Designing a minibinder against a PC4 domain protein

The target is the transcriptional coactivator p15 (PC4) C-terminal domain-containing protein from Eubacteriales.

Target sequence: MEESIFKIIRKLGTLSKNKSGWVKALTLTSWHGKPAKLDIRDWNEDYTKCGKGLTFTEDETRALKSILEKEDI

Starting binder sequence: MDDDDDDEDELLELVIDVLELFVKKGRQNPKVGKAIVRLFLGRADDDDDDITDEDADQTLDELEQILKNLKRIYRERKRRRKKKKS

In silico complex, binder last:
Amino acid sequence: MEESIFKIIRKLGTLSKNKSGWVKALTLTSWHGKPAKLDIRDWNEDYTKCGKGLTFTEDETRALKSILEKEDI
Amino acid sequence: MDDDDDDEDELLELVIDVLELFVKKGRQNPKVGKAIVRLFLGRADDDDDDITDEDADQTLDELEQILKNLKRIYRERKRRRKKKKS
């Protein structure tokens, strides 16, 4: 039982589902009891196991917004 | 410890803003659209060269759906805060 490693605070939505039933999802997830952060990660269908992903702190999320606003792409 | 709706609301607002920018810029520029898809669908590995235009469009559609839901949640949370103050 993998207690307290993560707690999904809010499931924002899924982006894809592979043949194994795993999903790539956006969540607000708390890791090790810390405040929730934007997280992009593979999850099994029941969200009981997680895989590879990225977590963004609030400061990182704010920086990403600023970069996207400033870049002429 | 902190029961502040303000902190989560600030995070939600930032996420909404970022997703709006992803969808807008991804729709305007196919290179940006595929880069966003690589970020969200998978790893930045060689297998990502299989991303089709249909996959990119579907991912942007999914992001747009997420964005709509987040805006609804954000408005509901602001309404809840307004009730607490009244």

All structures and outcomes here are a model's predictions, and none has been checked by experiment.

Problem 1. How does the starting design respond to K25M in helix 1, with T59A and I66L in helix 3?

Solution. Predicted affinity falls sharply, and the model cannot place the variant reliably. In the starting design, K25 hydrogen bonds to the backbone of target E71, I66 rests on target L12 and G13, and T59 has no steady contact. Methionine cannot replace that bond and leucine branches differently, so either may hurt. The mutations are dropped.

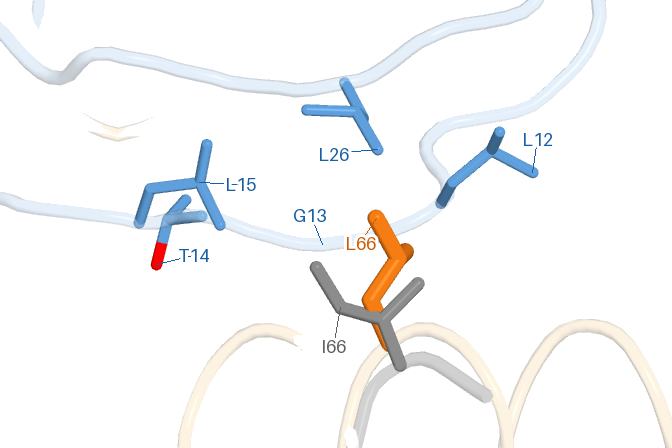
I66L overlaid on the earlier pose near target L12, G13 and L15, with the old side chain gray, the new one orange and target residues blue. Dashes in these pictures mark polar contacts in a single prediction; the text goes by what most predictions agree on, which may be fewer bonds.

Problem 2. What follows from D17E, L39H and I66W, one in each binder helix?

Solution. The variant scores far below the start and has no dependable pose. D17 originally forms a salt bridge with target K65, while L39 grazes target I40 and L54. Tryptophan may be too bulky beside target L12 and G13, or histidine too polar for its neighbours, but these effects cannot be separated.

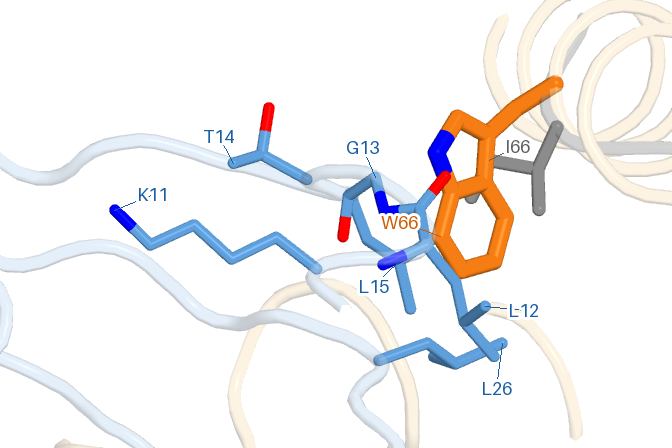
I66W overlaid on the earlier pose, beside target L12, G13 and L15.

Problem 3. What do V23I in helix 1 and the loop mutations N29S and R43K do?

Solution. Predicted affinity is about the same, so the start stays. Binder position 23 has no steady contact either way, and serine mostly gives up N29's contact with target I73. K43 no longer sits near the like charge of target K52, as R43 does. These changes may be minor or may cancel.

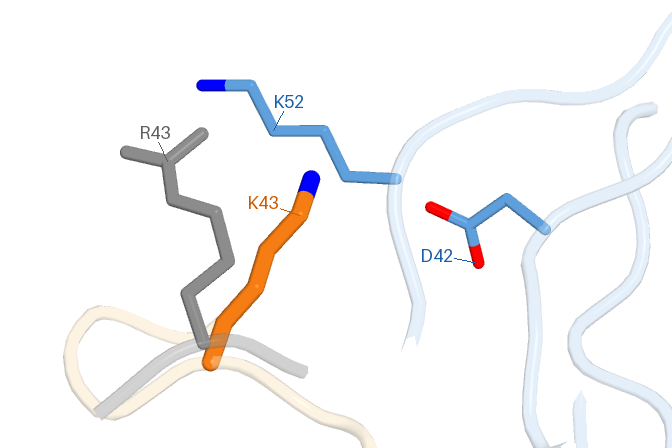
R43K with target D42 and K52.

Problem 4. Does K31R, in binder helix 2, change the prediction?

Solution. It scores about level with the start and is not kept. Binder L11 gains a contact with target A36, but neither lysine nor arginine at position 31 steadily touches the target, which probably explains the tolerance.

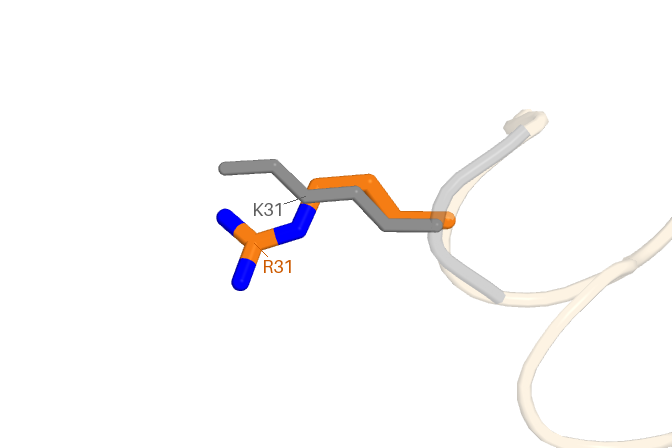
K31R, with no target residue close enough to draw.

Problem 5. How does L14Q, in binder helix 1, fare?

Solution. By the model, it is far less likely to bind, and no convincing complex emerges. L14 lies against target E58 and R62. Charged residues have hydrocarbon stems that leucine can cover, and polar glutamine probably does this poorly. As a lone mutation, it shows that position 14 matters to the prediction.

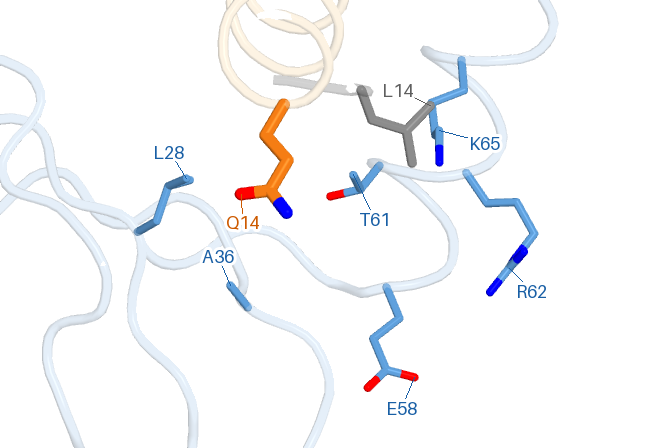
L14Q among target E58, T61, R62 and K65.

Problem 6. What happens with L14F and D17Y in helix 1, plus F40M in helix 2?

Solution. Predicted affinity is far lower than at the start, and the pose is uncertain. D17Y removes the charge that pairs with target K65, and L14F adds bulk at a sensitive position. F40M takes away a ring that sits on target L15, L26 and I40. Any of these could contribute.

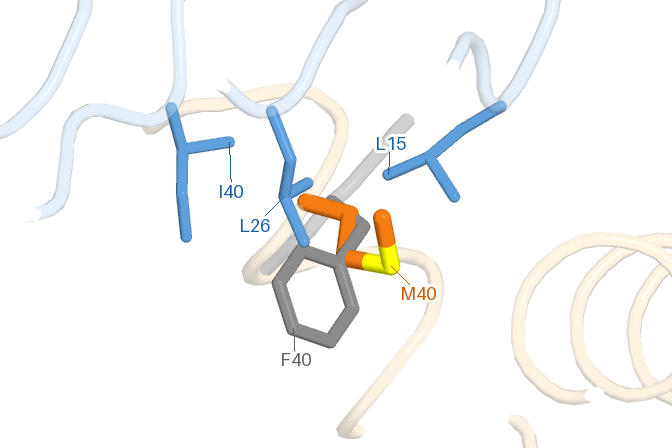
F40M overlaid on the earlier pose, with target L15, L26 and I40.

Problem 7. How does the binder take D17Q in helix 1, L41E in helix 2 and G42D in the following loop?

Solution. It scores far below the start, with no reliable placement. Originally L41 makes a backbone hydrogen bond with target K24, which G42 just brushes. Acids near a lysine might look attractive, but replacing glycine may strain the turn. Neutral Q17 also cannot keep the salt bridge to target K65.

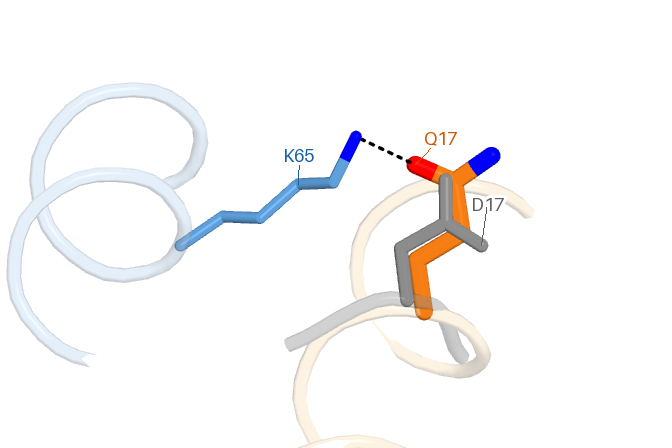
D17Q beside target K65.

Problem 8. What is the effect of V18A in helix 1, N29Q in a loop and T59S in helix 3?

Solution. Predicted affinity falls steeply from the start, leaving no trustworthy pose. V18 nestles against target L64 and K65, and N29 against target I73. Alanine may leave a gap in the hydrophobic packing, although this round does not isolate it.

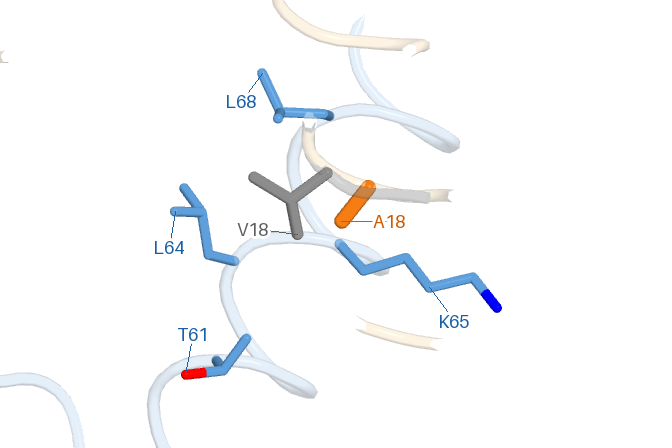
V18A overlaid on the earlier pose, facing target T61, L64, K65 and L68.

Problem 9. What does V32I do in binder helix 2?

Solution. Predicted affinity hardly moves, and valine is retained. Both side chains touch target I73, so there seems to be room for the extra carbon. Elsewhere, binder L14 trades target E58 for T61, and binder L11 loses target K37.

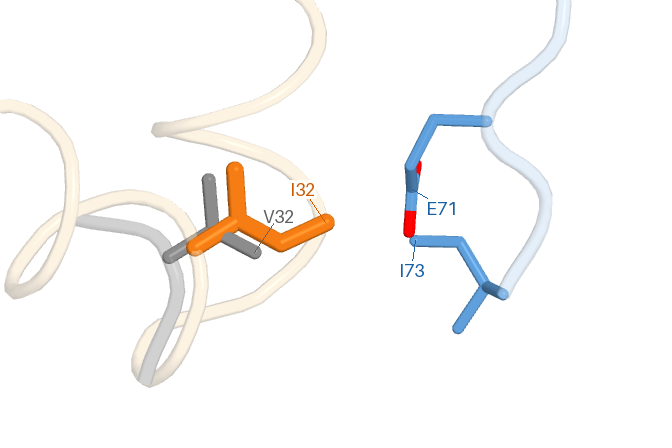
V32I near target E71 and I73.

Problem 10. How do V18F in helix 1 and V32M and F40Y in helix 2 fare together?

Solution. The model finds this variant far less likely to bind than the start and cannot settle on a pose. All three mutations enlarge side chains that already meet the target, near its L64, I73 and L15 respectively. Crowding is plausible, as is a cost for burying tyrosine's hydroxyl.

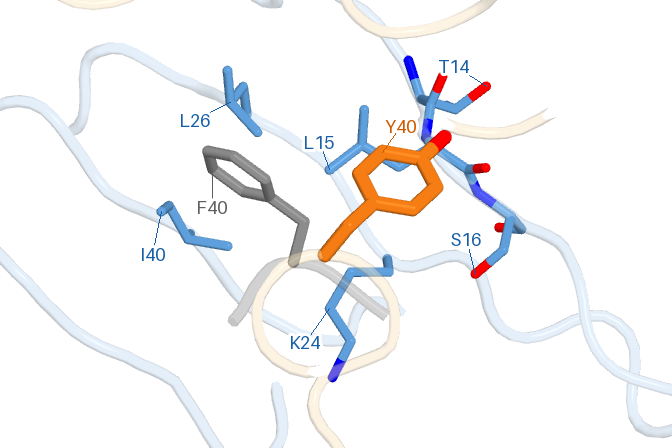
F40Y overlaid on the earlier pose, among target L15, K24, L26 and I40.

Problem 11. What comes of R43M, in the loop after binder helix 2?

Solution. It scores about the same as the start and is not adopted. Methionine removes a positive charge near target K52 and settles against target I40 and L54. Both look helpful, so the contacts do not explain the flat result.

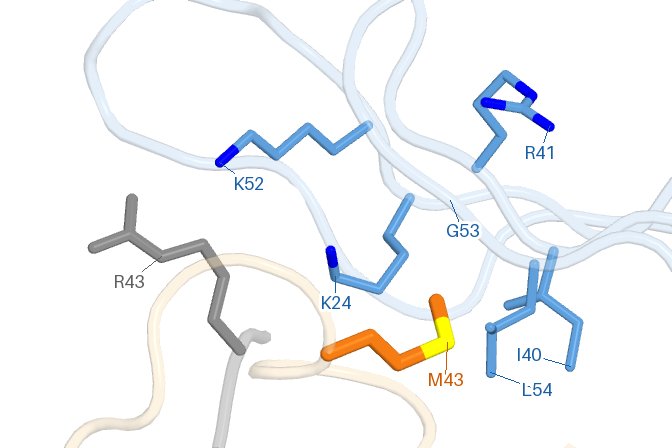
R43M with target I40, K52 and L54.

Problem 12. What if binder helix 1 carries L11K, L12V and F22Y?

Solution. Predicted affinity is much lower than at the start, with no credible pose. Binder L11 normally meets target L28 and K37, binder L12 also meets target L28, and F22 lies on target L64 and L68. Adding a charge, shortening a side chain and adding a hydroxyl could each disturb this largely nonpolar packing.

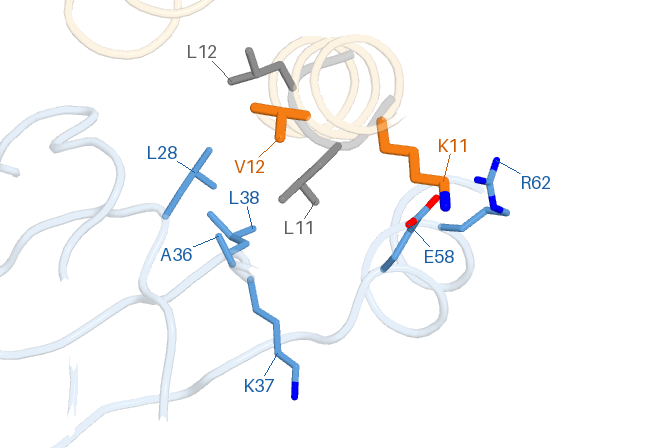
L11K and L12V overlaid on the earlier pose, near target L28, A36 and K37.

Problem 13. Does reversing a binder loop charge with R43E matter?

Solution. Predicted affinity is essentially unchanged, and the start remains the best design so far. Glutamate could attract target K52, yet it makes no steady contact. With lysine and methionine also tolerated, position 43 appears to contribute little.

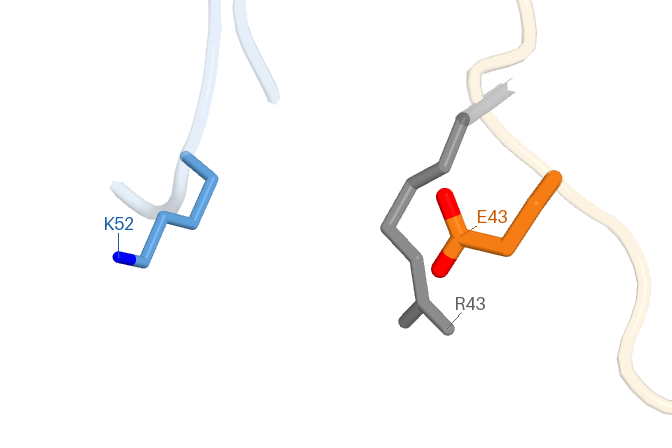
R43E near target K52.

Problem 14. What results from E8N and E10R in helix 1, with L70A in helix 3?

Solution. Predicted affinity rises greatly, and all three mutations are carried forward. Binder E10 sat near the like charge of target E58, whereas arginine lies against E58 and forms a salt bridge, despite nearby target R62. E8N exchanges a salt bridge with target R10 for packing against target I9. A70 only skims target L12, which L70 covered, while binder N69 gains a hydrogen bond to that residue's backbone. Binder L11 and K25 add packing against target A36 and L68, respectively. Turning repulsion into attraction is a plausible cause, but no mutation is tested alone.

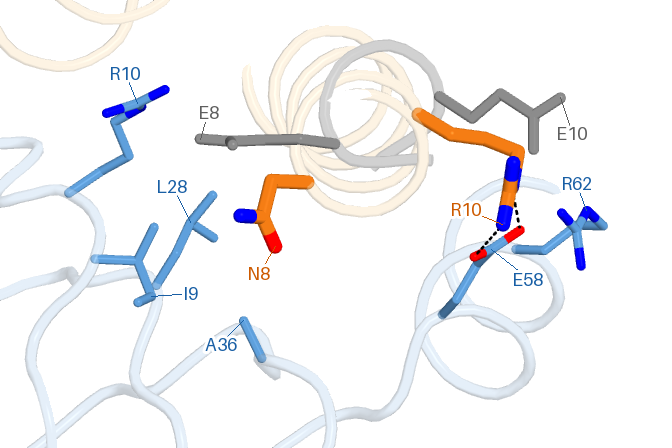
E8N and E10R with target I9, R10, E58 and R62.

Problem 15. How does this new design respond to V15H, L21M and K25Y, all in helix 1?

Solution. The variant scores far below the best design so far, lacks a dependable pose and is discarded. V15 touches target L38, L21 spans target K65, L68 and E69, and K25 hydrogen bonds to the backbone of target L68 and E71. Histidine may be too large and polar for valine's place, and tyrosine may not reproduce lysine's bonds.

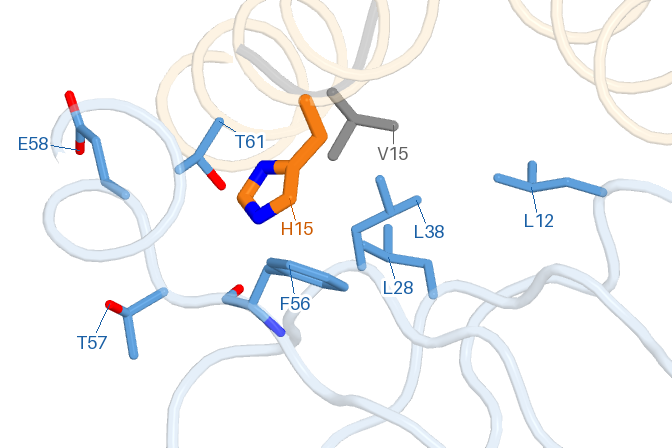
V15H among target L28, L38, F56 and T61.

Problem 16. What does F22M, in binder helix 1, do by itself?

Solution. Predicted affinity is higher, making this the best design so far. Methionine touches target L64 and L68, just as phenylalanine does. Meanwhile binder K25 stops packing against target L68, and binder N29 loses a hydrogen bond to the backbone of target I73. The contacts do not explain the gain, though a flexible chain may fit the two leucines better than a rigid ring.

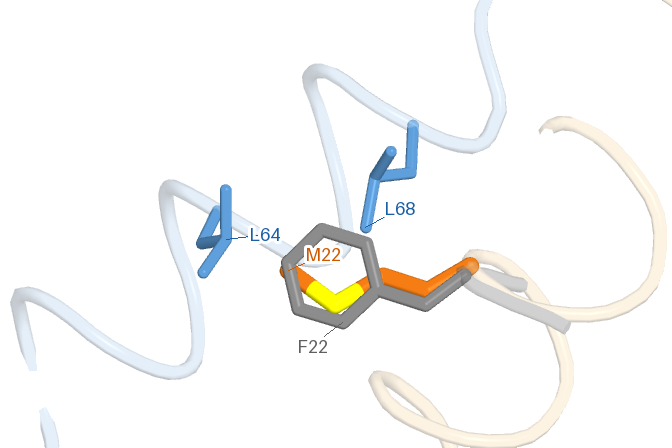
F22M against target L64 and L68.

Problem 17. What happens on adding V15T in helix 1, with A35L and F40L in helix 2?

Solution. By the model, the variant is about as likely to bind as the best design so far, which stays. Threonine, shaped like valine, keeps the contact with target L38, and position 35 has no steady contact either way. L40 holds target I40 and L15 but loses L26. Binder I66 gains target T14, while M22 loses target L64. The similar shape at 15 and nonpolar character at 40 may preserve enough of the fit.

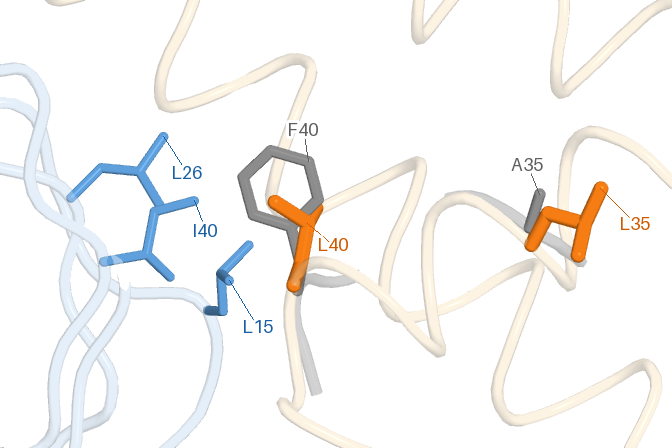
F40L and A35L with target L15, L26 and I40.

Problem 18. How does the binder fare with K25L in helix 1, plus A70V and I73D in helix 3?

Solution. Predicted affinity falls, and the mutations are left out. L25 rests on target L68, E71 and D72 but cannot make lysine's hydrogen bonds to the backbone of target L68 and K70. V70 meets target L12, and D73 forms a salt bridge with target R10. Elsewhere, binder L12, L14 and L19 gain contacts while N8, V32 and I66 lose some. The lost hydrogen bonds may outweigh the additions, though the cause is not isolated.

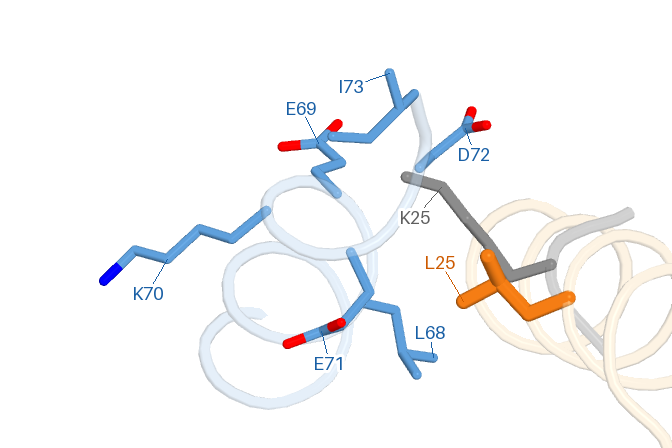
K25L beside target L68, K70, E71 and D72.

The best design overall carries E8N, E10R, F22M and L70A, and its predicted affinity is far higher than the start's.

Final binder sequence: MDDDDDDNDRLLELVIDVLELMVKKGRQNPKVGKAIVRLFLGRADDDDDDITDEDADQTLDELEQILKNAKRIYRERKRRRKKKKS

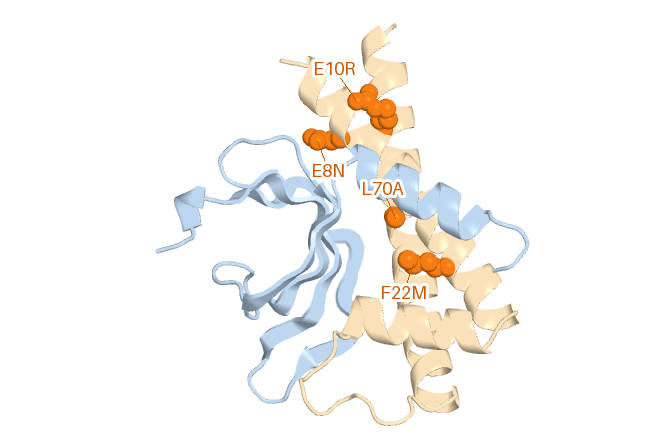
The final complex, with the target pale blue, the binder pale orange and side chains that differ from the start as orange spheres.

The predictions favor a nonpolar face on binder helix 1: L11 and L12 against target L28, L14 across target E58 and R62, and V18, L21 and M22 along the target helix from L64 to E69. Single mutations support leucine over glutamine at 14 and methionine over phenylalanine at 22. A compact valine or threonine suits position 15, against target L38. On the other binder helices, valine or isoleucine at 32 meets target I73, phenylalanine or leucine at 40 covers target L15 and I40, and isoleucine at 66 lies along the target strand from L12 to L15.

Around this core, the predictions favor binder R10 opposite target E58, D17 opposite target K65, and K25 bonding to the target backbone near L68, although that evidence comes from combined mutations. Binder positions 31 and 43 tolerate the changes tried without benefit. The model's results argue against charged or strongly polar groups in the core, large changes in size at binder positions 15, 18 and 66, and giving up the polar partners at its rim.